Client: A phenylalanine near the target's N terminus stands out at this site. The target is a ricin-type beta-trefoil lectin domain protein from Streptomyces, possibly just one domain of it.

Its sequence is: MKTFSRTTTVVATGATALAFGVTLLGPAEPASADSLIWRIQSVTTGKCLQWNGLNKNVTLAKCAKKYSQYWGAEGTQVANLENILGGYCLDAPKTREKPPVGRGCYAAGAIMMNDKRLNHKTYMAGRLSYFKVVNGKVICGKRPKSLKTMTWKLIP

The starting 93-residue minibinder is: MIKRVILIVQKPDGTLAYLKVRPEDVLQADDDPDVYMVIVSRDDFRELIPPGEPEERNANILFEGDIPIPLAVRIEKVEPSGDDVNLYASVVR

In silico complex, binder last:
Amino acid sequence: MKTFSRTTTVVATGATALAFGVTLLGPAEPASADSLIWRIQSVTTGKCLQWNGLNKNVTLAKCAKKYSQYWGAEGTQVANLENILGGYCLDAPKTREKPPVGRGCYAAGAIMMNDKRLNHKTYMAGRLSYFKVVNGKVICGKRPKSLKTMTWKLIP
Amino acid sequence: MIKRVILIVQKPDGTLAYLKVRPEDVLQADDDPDVYMVIVSRDDFRELIPPGEPEERNANILFEGDIPIPLAVRIEKVEPSGDDVNLYASVVR
Repeated sequence: MKTFSRTTTVVATGATALAFGVTLLGPAEPASADSLIWRIQSVTTGKCLQWNGLNKNVTLAKCAKKYSQYWGAEGTQVANLENILGGYCLDAPKTREKPPVGRGCYAAGAIMMNDKRLNHKTYMAGRLSYFKVVNGKVICGKRPKSLKTMTWKLIP
Repeated sequence: MIKRVILIVQKPDGTLAYLKVRPEDVLQADDDPDVYMVIVSRDDFRELIPPGEPEERNANILFEGDIPIPLAVRIEKVEPSGDDVNLYASVVR
């Protein structure tokens, strides 16, 4: 019979920290694609999408395990973890060649992601634009010549 | 220090459902660090997973403290326990 003990901060250290660092094991394993919550890393810069507040530009920042850098799929939308119960989403602006913005999910458009598995390359697109990196900044706009600049990776 | 736990499950339509869980109701198997048991009320469970929907599914146990730890798991067994339900979940590798 299996016995159970209370989860402690220790869960976040050894096995649990390794469970999140198990993406070090998971990059070689297809099953790692099952997480509902991830950070969104630019392949070009190695930086992560960061929510900066309602109606503020979403930016690229050094990847860190912080609330503002965690996102999850909410149907066809991408919700931000900082306000996971508050209904805040990633939005591609209607005007091309502008930064993405944090918005209330009721006002945010759909974002297509062709692959939601951890550690797999994916593209992200709004209705009229691709998420790409231009001069080290995230921009929603026309398809770039280099696909690498519009390539993202979902990390734990 | 874990301040709050949120159980996040994927619904059949691809959206997410959220349930606040007390940290003391999240337990780890003594002999397997990848196995967790989450205790929820029957009412909360049925809000999260309505009758007739598959009970086995992908989820995250989100440990909220100074930093977020969105542990990826799969709910593999649901066990009634009085007024509660025990959810058995395994870490996804």

How does the binder meet that ring?

Consultant: Everything said here about binding comes from computed structures, not measurements. The ring is target Phe4, surrounded by binder Leu27, Ala29, Asp30, Val35, Met37 and Tyr88. The binder's third strand pairs with that stretch of target backbone, while other strands cover target Leu36, Ile37 and Tyr67.

Client: What does Asn60→His do in the binder's fifth strand?

Consultant: Asn60 hydrogen-bonds to target Ser35 and the Leu36 backbone, and rests against Leu36 and Ile37. The calculation strongly disfavors the substitution. No reliable binding arrangement emerges, perhaps because the ring cannot reproduce the small amide's hydrogen bonds.

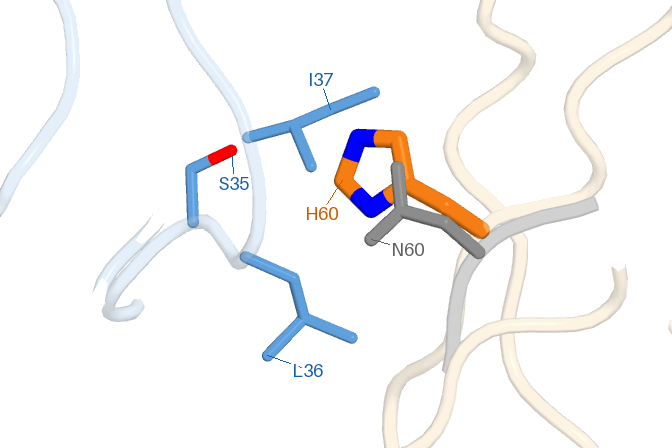
Asn60→His beside target Ser35, Leu36 and Ile37, with the old side chain gray, the new one orange and target residues blue. Only one of the repeated predictions is pictured each time, with dashes for its possible hydrogen bonds; the discussion ignores those that don't recur across predictions.

Client: And Val91→Tyr, in the seventh strand?

Consultant: Val91 has no consistent target contact. This design is neither favored nor disfavored, and is not kept. Tyrosine reaches target Leu18, apparently to little effect.

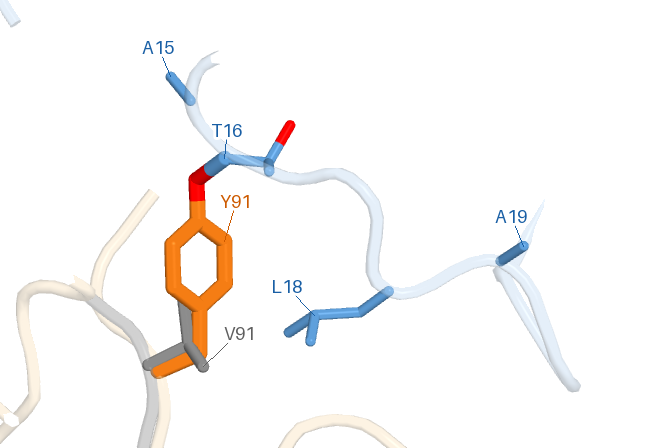
Val91→Tyr with target Ala15, Thr16, Leu18 and Ala19.

Client: What about Ala72→Arg, in the sixth strand?

Consultant: Ala72 sits against target Ser35. Arginine is heavily disfavored by the calculation. The binder can no longer be placed with confidence, suggesting that a long, charged side chain fits poorly here.

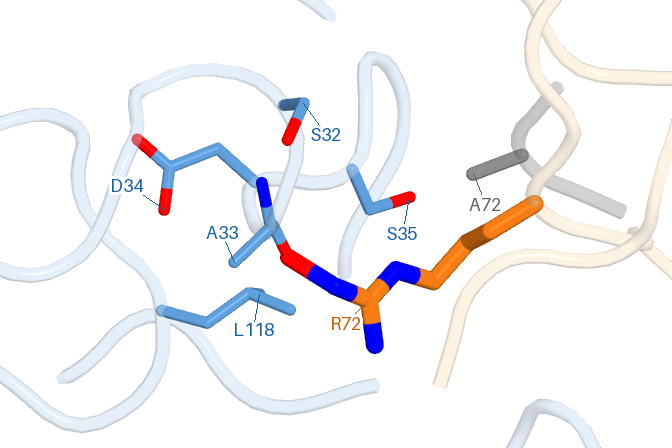
Ala72→Arg with target Ala33, Asp34 and Ser35.

Client: How does Arg93→Phe fare at the binder's tail?

Consultant: Arg93 only grazes target Ala31 and Ser32. The calculation is essentially indifferent, so the starting sequence remains the working design. Phenylalanine lies against target Gly14 and Ala15, which may be too peripheral to matter.

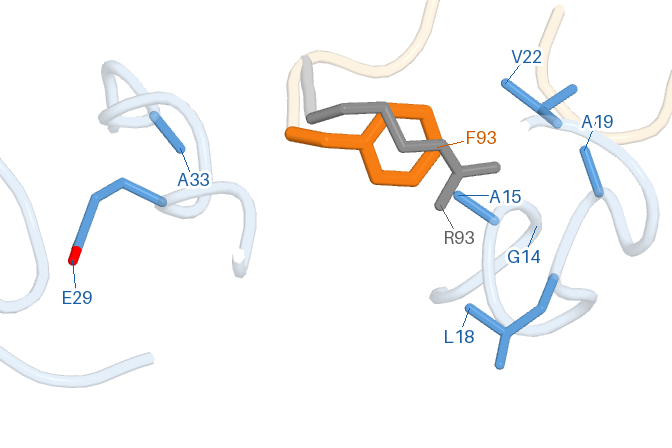
Arg93→Phe with target Gly14, Ala15 and Leu18.

Client: Suppose Asn60→His comes together with Pro68→Val.

Consultant: Asn60 bonds to target Ser35 and Leu36, while Pro68, in the sixth strand, contacts target Lys65, Lys66, Tyr67 and Tyr70. The pair is disfavored. His60 touches target Leu36 and Ile37 without the old hydrogen bonds, and Val68 adds a backbone bond to target Lys65. The setback is milder than with histidine alone, so valine seems to compensate partly.

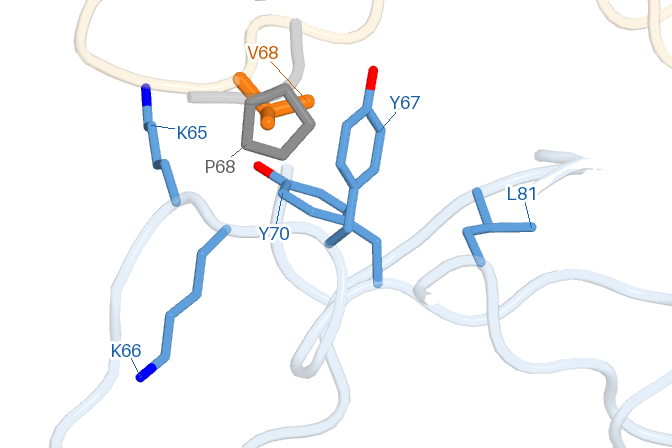
Pro68→Val with target Lys65, Lys66, Tyr67 and Tyr70.

Client: What of Met37→Lys with Ile67→Glu?

Consultant: Met37, in the fourth strand, leans on target Phe4, and loop residue Ile67 brushes target Lys65 and Tyr67. The calculation favors this pair, and both enter the working design. Their contacts stay much the same, though binder Ile2 now meets target Thr7 and binder Lys20 meets target Leu85. Lysine's hydrocarbon stem may stand in for methionine, and glutamate may suit the nearby target Lys65, but neither can be credited separately.

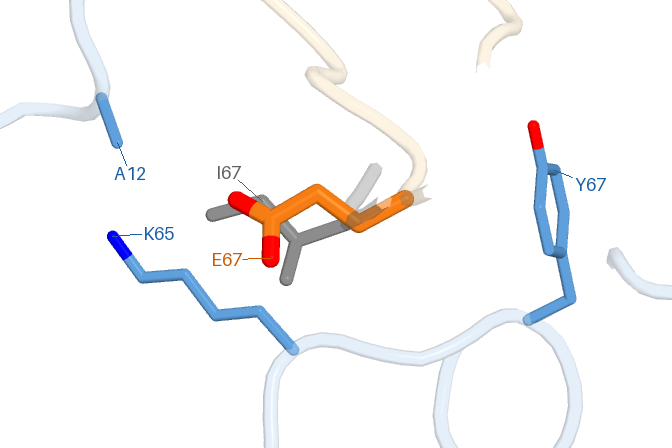
Ile67→Glu with target Ala12, Lys65 and Tyr67.

Client: From there, what does Leu62→Met do?

Consultant: Leu62, in the fifth strand, contacts target Leu81. This design is strongly disfavored. Methionine turns to target Ile37 and Tyr67, and binder Gly65 loses its backbone bond to that tyrosine. The longer, flexible chain may fit this hydrophobic patch less well.

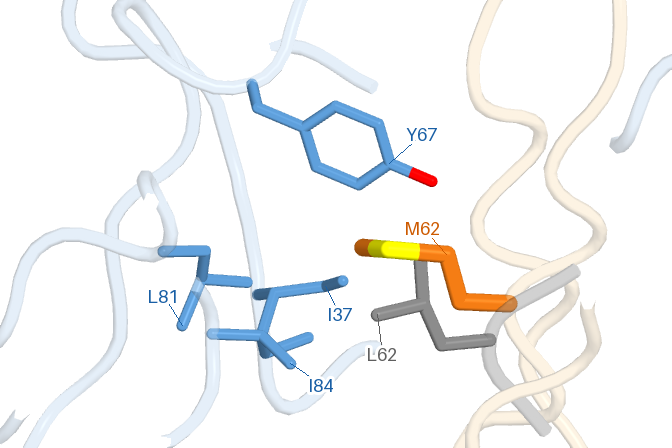
Leu62→Met with target Ile37, Tyr67, Leu81 and Ile84.

Client: And Asp31→His, in the loop after the third strand?

Consultant: Asp31 forms a salt bridge with target Lys2. Histidine is disfavored by the calculation. It makes no lasting target contact, so the lost charge pair is the likely cost.

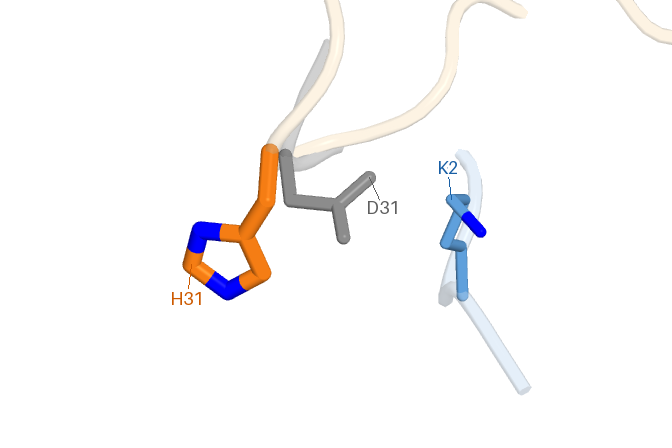
Asp31→His with target Lys2.

Client: What about its neighbor, Asp32→Val?

Consultant: Asp32 hardly reaches target Lys2. The calculation disfavors valine by a wide margin. It finds no stable contact, the binder shifts, and binder Val26 loses its backbone pairing with target Thr7. Aspartate may help shape the loop that positions this strand.

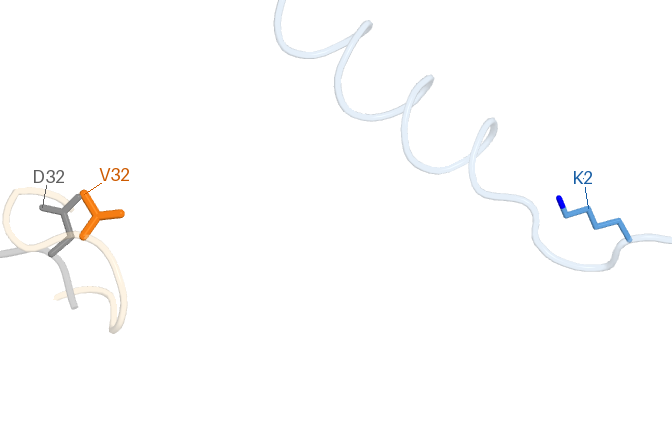
Asp32→Val with target Lys2.

Client: How do Leu16→Lys and Asp31→Glu fare together?

Consultant: Leu16, in the second strand, lies against target Leu36 and Ala73 and bonds through its backbone to target Glu74. Asp31 pairs with target Lys2. The combination is disfavored. Lys16 still touches target Leu36, bonds to the target's Ala73 backbone and forms a salt bridge with its Glu74, but Glu31 loses target Lys2. That bridge may need aspartate's shorter reach, although either substitution could cause the setback.

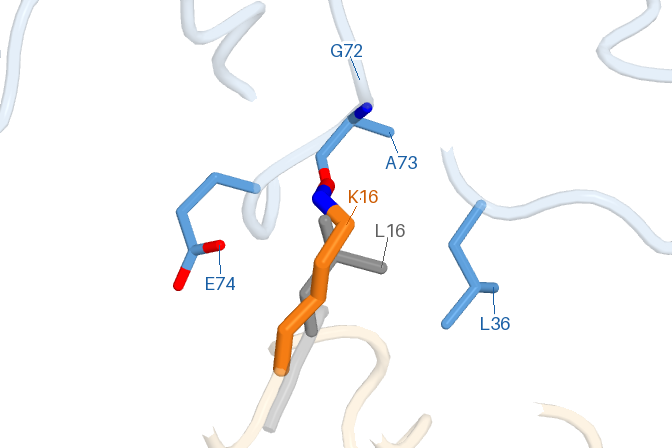
Leu16→Lys with target Leu36, Ala73 and Glu74.

Client: What happens with Arg4→Tyr, in the binder's first strand?

Consultant: Arg4 just skims target Leu85. Tyrosine is sharply disfavored. It holds no target contact, and binder Lys20 also leaves target Leu85, but these changes hardly explain so large an effect.

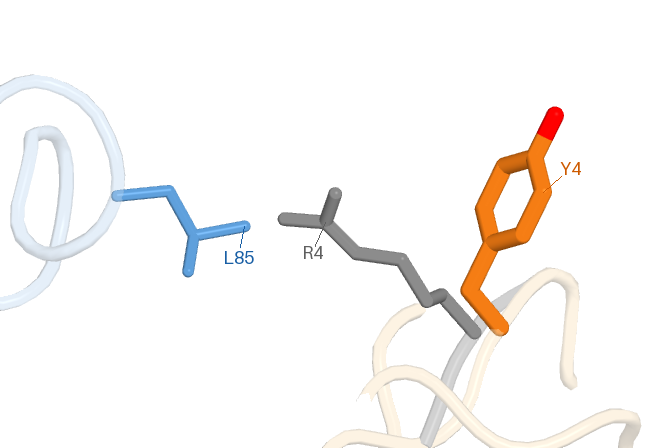
Arg4→Tyr with target Leu85.

Client: And Gly14→Gln with Asp66→Arg?

Consultant: Gly14, in the second strand, pairs with the backbone of target Gly75, and loop residue Asp66 grazes target Tyr67. The calculation disfavors this design. Both contacts persist. Elsewhere, binder Ile8 gains target Ile84, while binder Ile2 and Ile6 lose target Thr7 and Leu85, respectively. Which substitution is responsible is unclear.

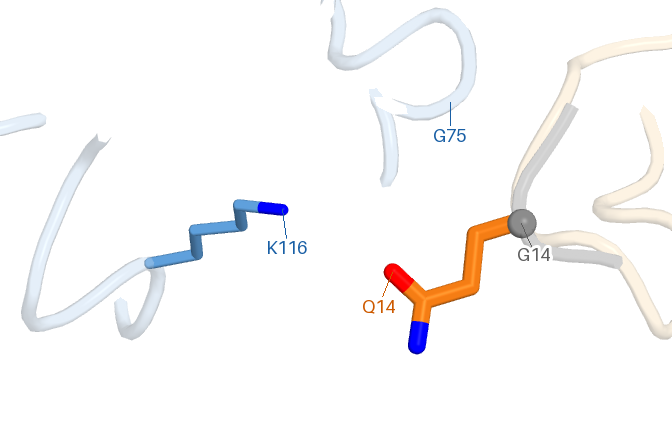
Gly14→Gln with target Gly75 and Lys116.

Client: What does Gln28→Glu do in the third strand?

Consultant: Gln28 pairs backbone to backbone with target Ser5. Glutamate is disfavored. The pairing disappears, the binder moves, and binder Leu16 loses its bond to target Glu74. A negative charge here may unsettle the strand's alignment.

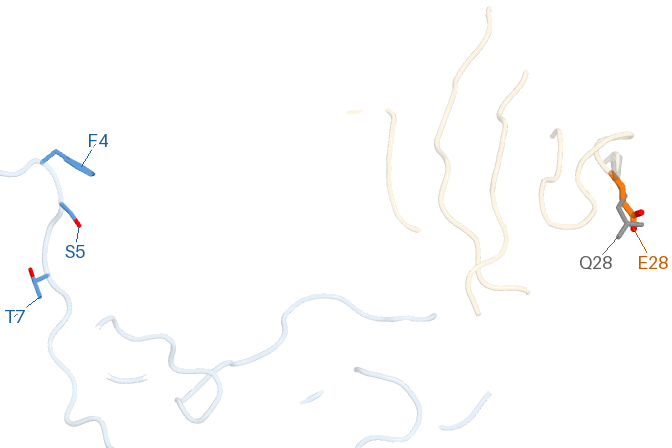
Gln28→Glu with target Phe4, Ser5 and Thr7.

Client: What about Pro68→Val alone?

Consultant: In the working design, Pro68 touches target Lys65, Lys66, Tyr67, Tyr70 and Leu81. Valine is favored by the calculation and carried forward. It makes a backbone hydrogen bond with target Lys65, probably using the amide hydrogen that proline lacks. Nearby, binder Leu62 moves from target Leu81 to Tyr67, and binder Glu64 replaces Gly65 in bonding to that tyrosine.

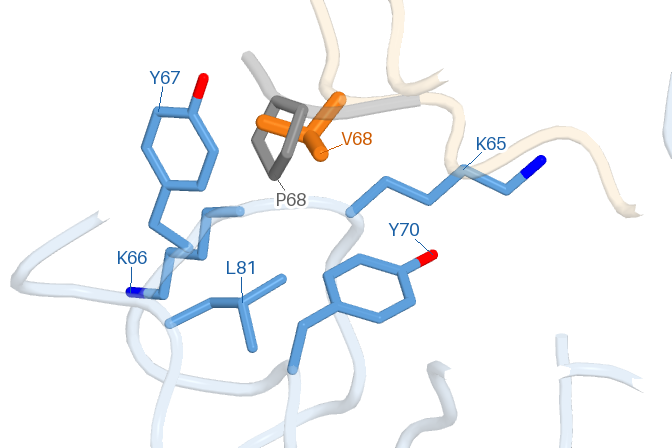
Pro68→Val with target Lys65, Tyr67, Tyr70 and Leu81.

Client: And Ala59→Gly, in the fifth strand?

Consultant: Ala59 makes only glancing contact with target Leu36. The calculation disfavors glycine. The unchanged contacts offer no explanation, though glycine's flexibility often destabilizes strands.

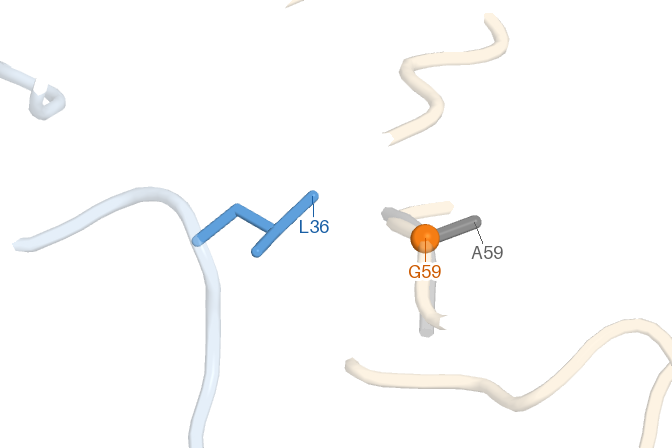
Ala59→Gly with target Leu36.

Client: How about Ile6→Leu with Glu64→Gly?

Consultant: Ile6, in the first strand, rests on target Ile84. Glu64, in the fifth, touches and hydrogen-bonds to target Tyr67. Together the substitutions are disfavored. Leu6 keeps its partner, while Gly64 loses the bond and most of the contact. That loss is a plausible cause, but leucine's share is unknown.

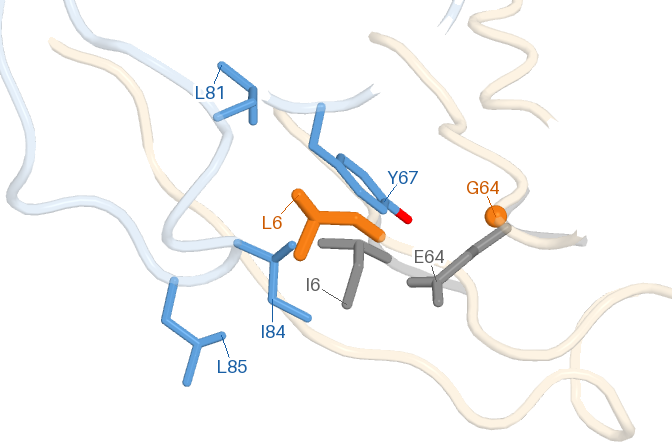
Ile6→Leu and Glu64→Gly with target Tyr67, Leu81, Ile84 and Leu85.

Client: What does Gln28→Ser do?

Consultant: Gln28 still pairs with the backbone of target Ser5. The calculation shows no real preference, so glutamine stays. Serine preserves the pairing and adds hydrogen bonding to target Thr7. Taken with glutamate, this suggests that keeping the strands paired matters more than extra bonds.

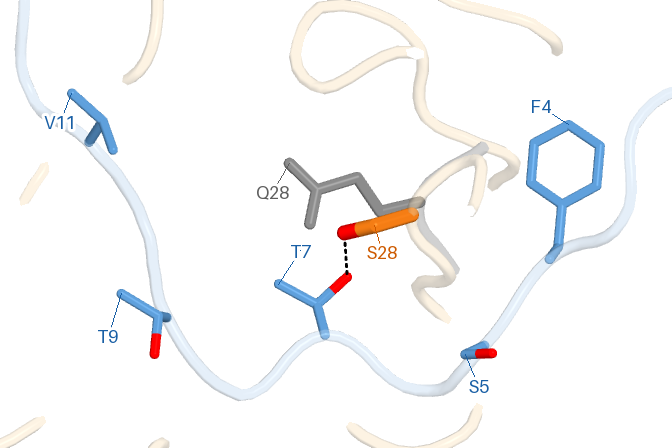
Gln28→Ser with target Phe4, Ser5 and Thr7.

Client: And Ile6→Phe?

Consultant: Ile6 contacts target Ile84. The calculation favors phenylalanine, which joins the working design. Its partner is the same, so the broader ring may simply cover that hydrophobic surface better.

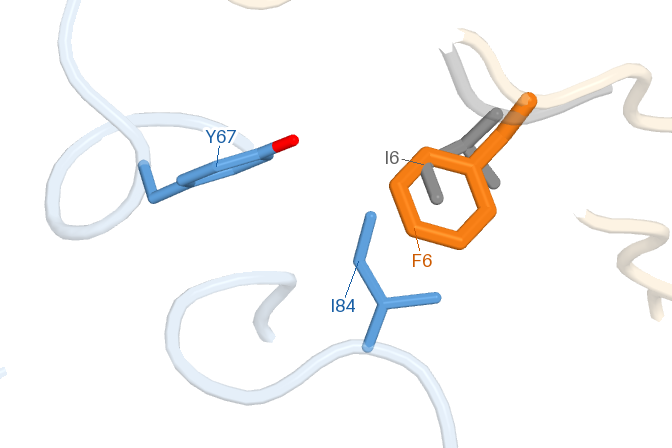
Ile6→Phe with target Tyr67 and Ile84.

Client: Which design is best overall?

Consultant: The one carrying Ile6→Phe, Met37→Lys, Ile67→Glu and Pro68→Val. It is strongly favored over the start, and its interface is predicted with confidence.

Its sequence is: MIKRVFLIVQKPDGTLAYLKVRPEDVLQADDDPDVYKVIVSRDDFRELIPPGEPEERNANILFEGDEVIPLAVRIEKVEPSGDDVNLYASVVR

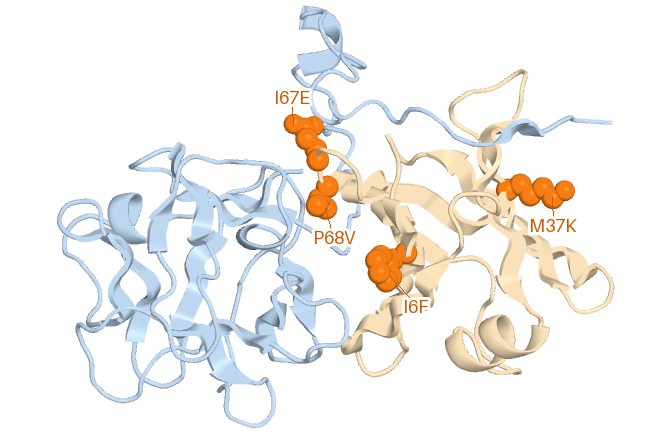
The whole final complex, with the target pale blue, the binder pale orange and side chains that differ from the start as orange spheres.

Client: So what does this target want from a binder?

Consultant: The predictions favor backbone pairing, with binder Val26, Gln28 and Asp30 running along target Thr7, Ser5 and Thr3, and valine rather than proline at binder position 68 bonding to target Lys65. They favor hydrocarbon around target Phe4, where the stem of binder Lys37 serves, and a broad hydrophobic side chain at binder position 6 against target Ile84. On the binder, they also favor keeping Asn60 for its hydrogen bonds, Asp31 for its salt bridge, branched Leu62, small Ala72 and probably Glu64 for target Tyr67.

They argue against a negative charge at binder position 28, glycine in the fifth strand, and assuming that binder Arg4 or Asp32 is free to change because it makes little contact. Aromatic rings at binder positions 91 and 93 add contacts but bring no predicted benefit.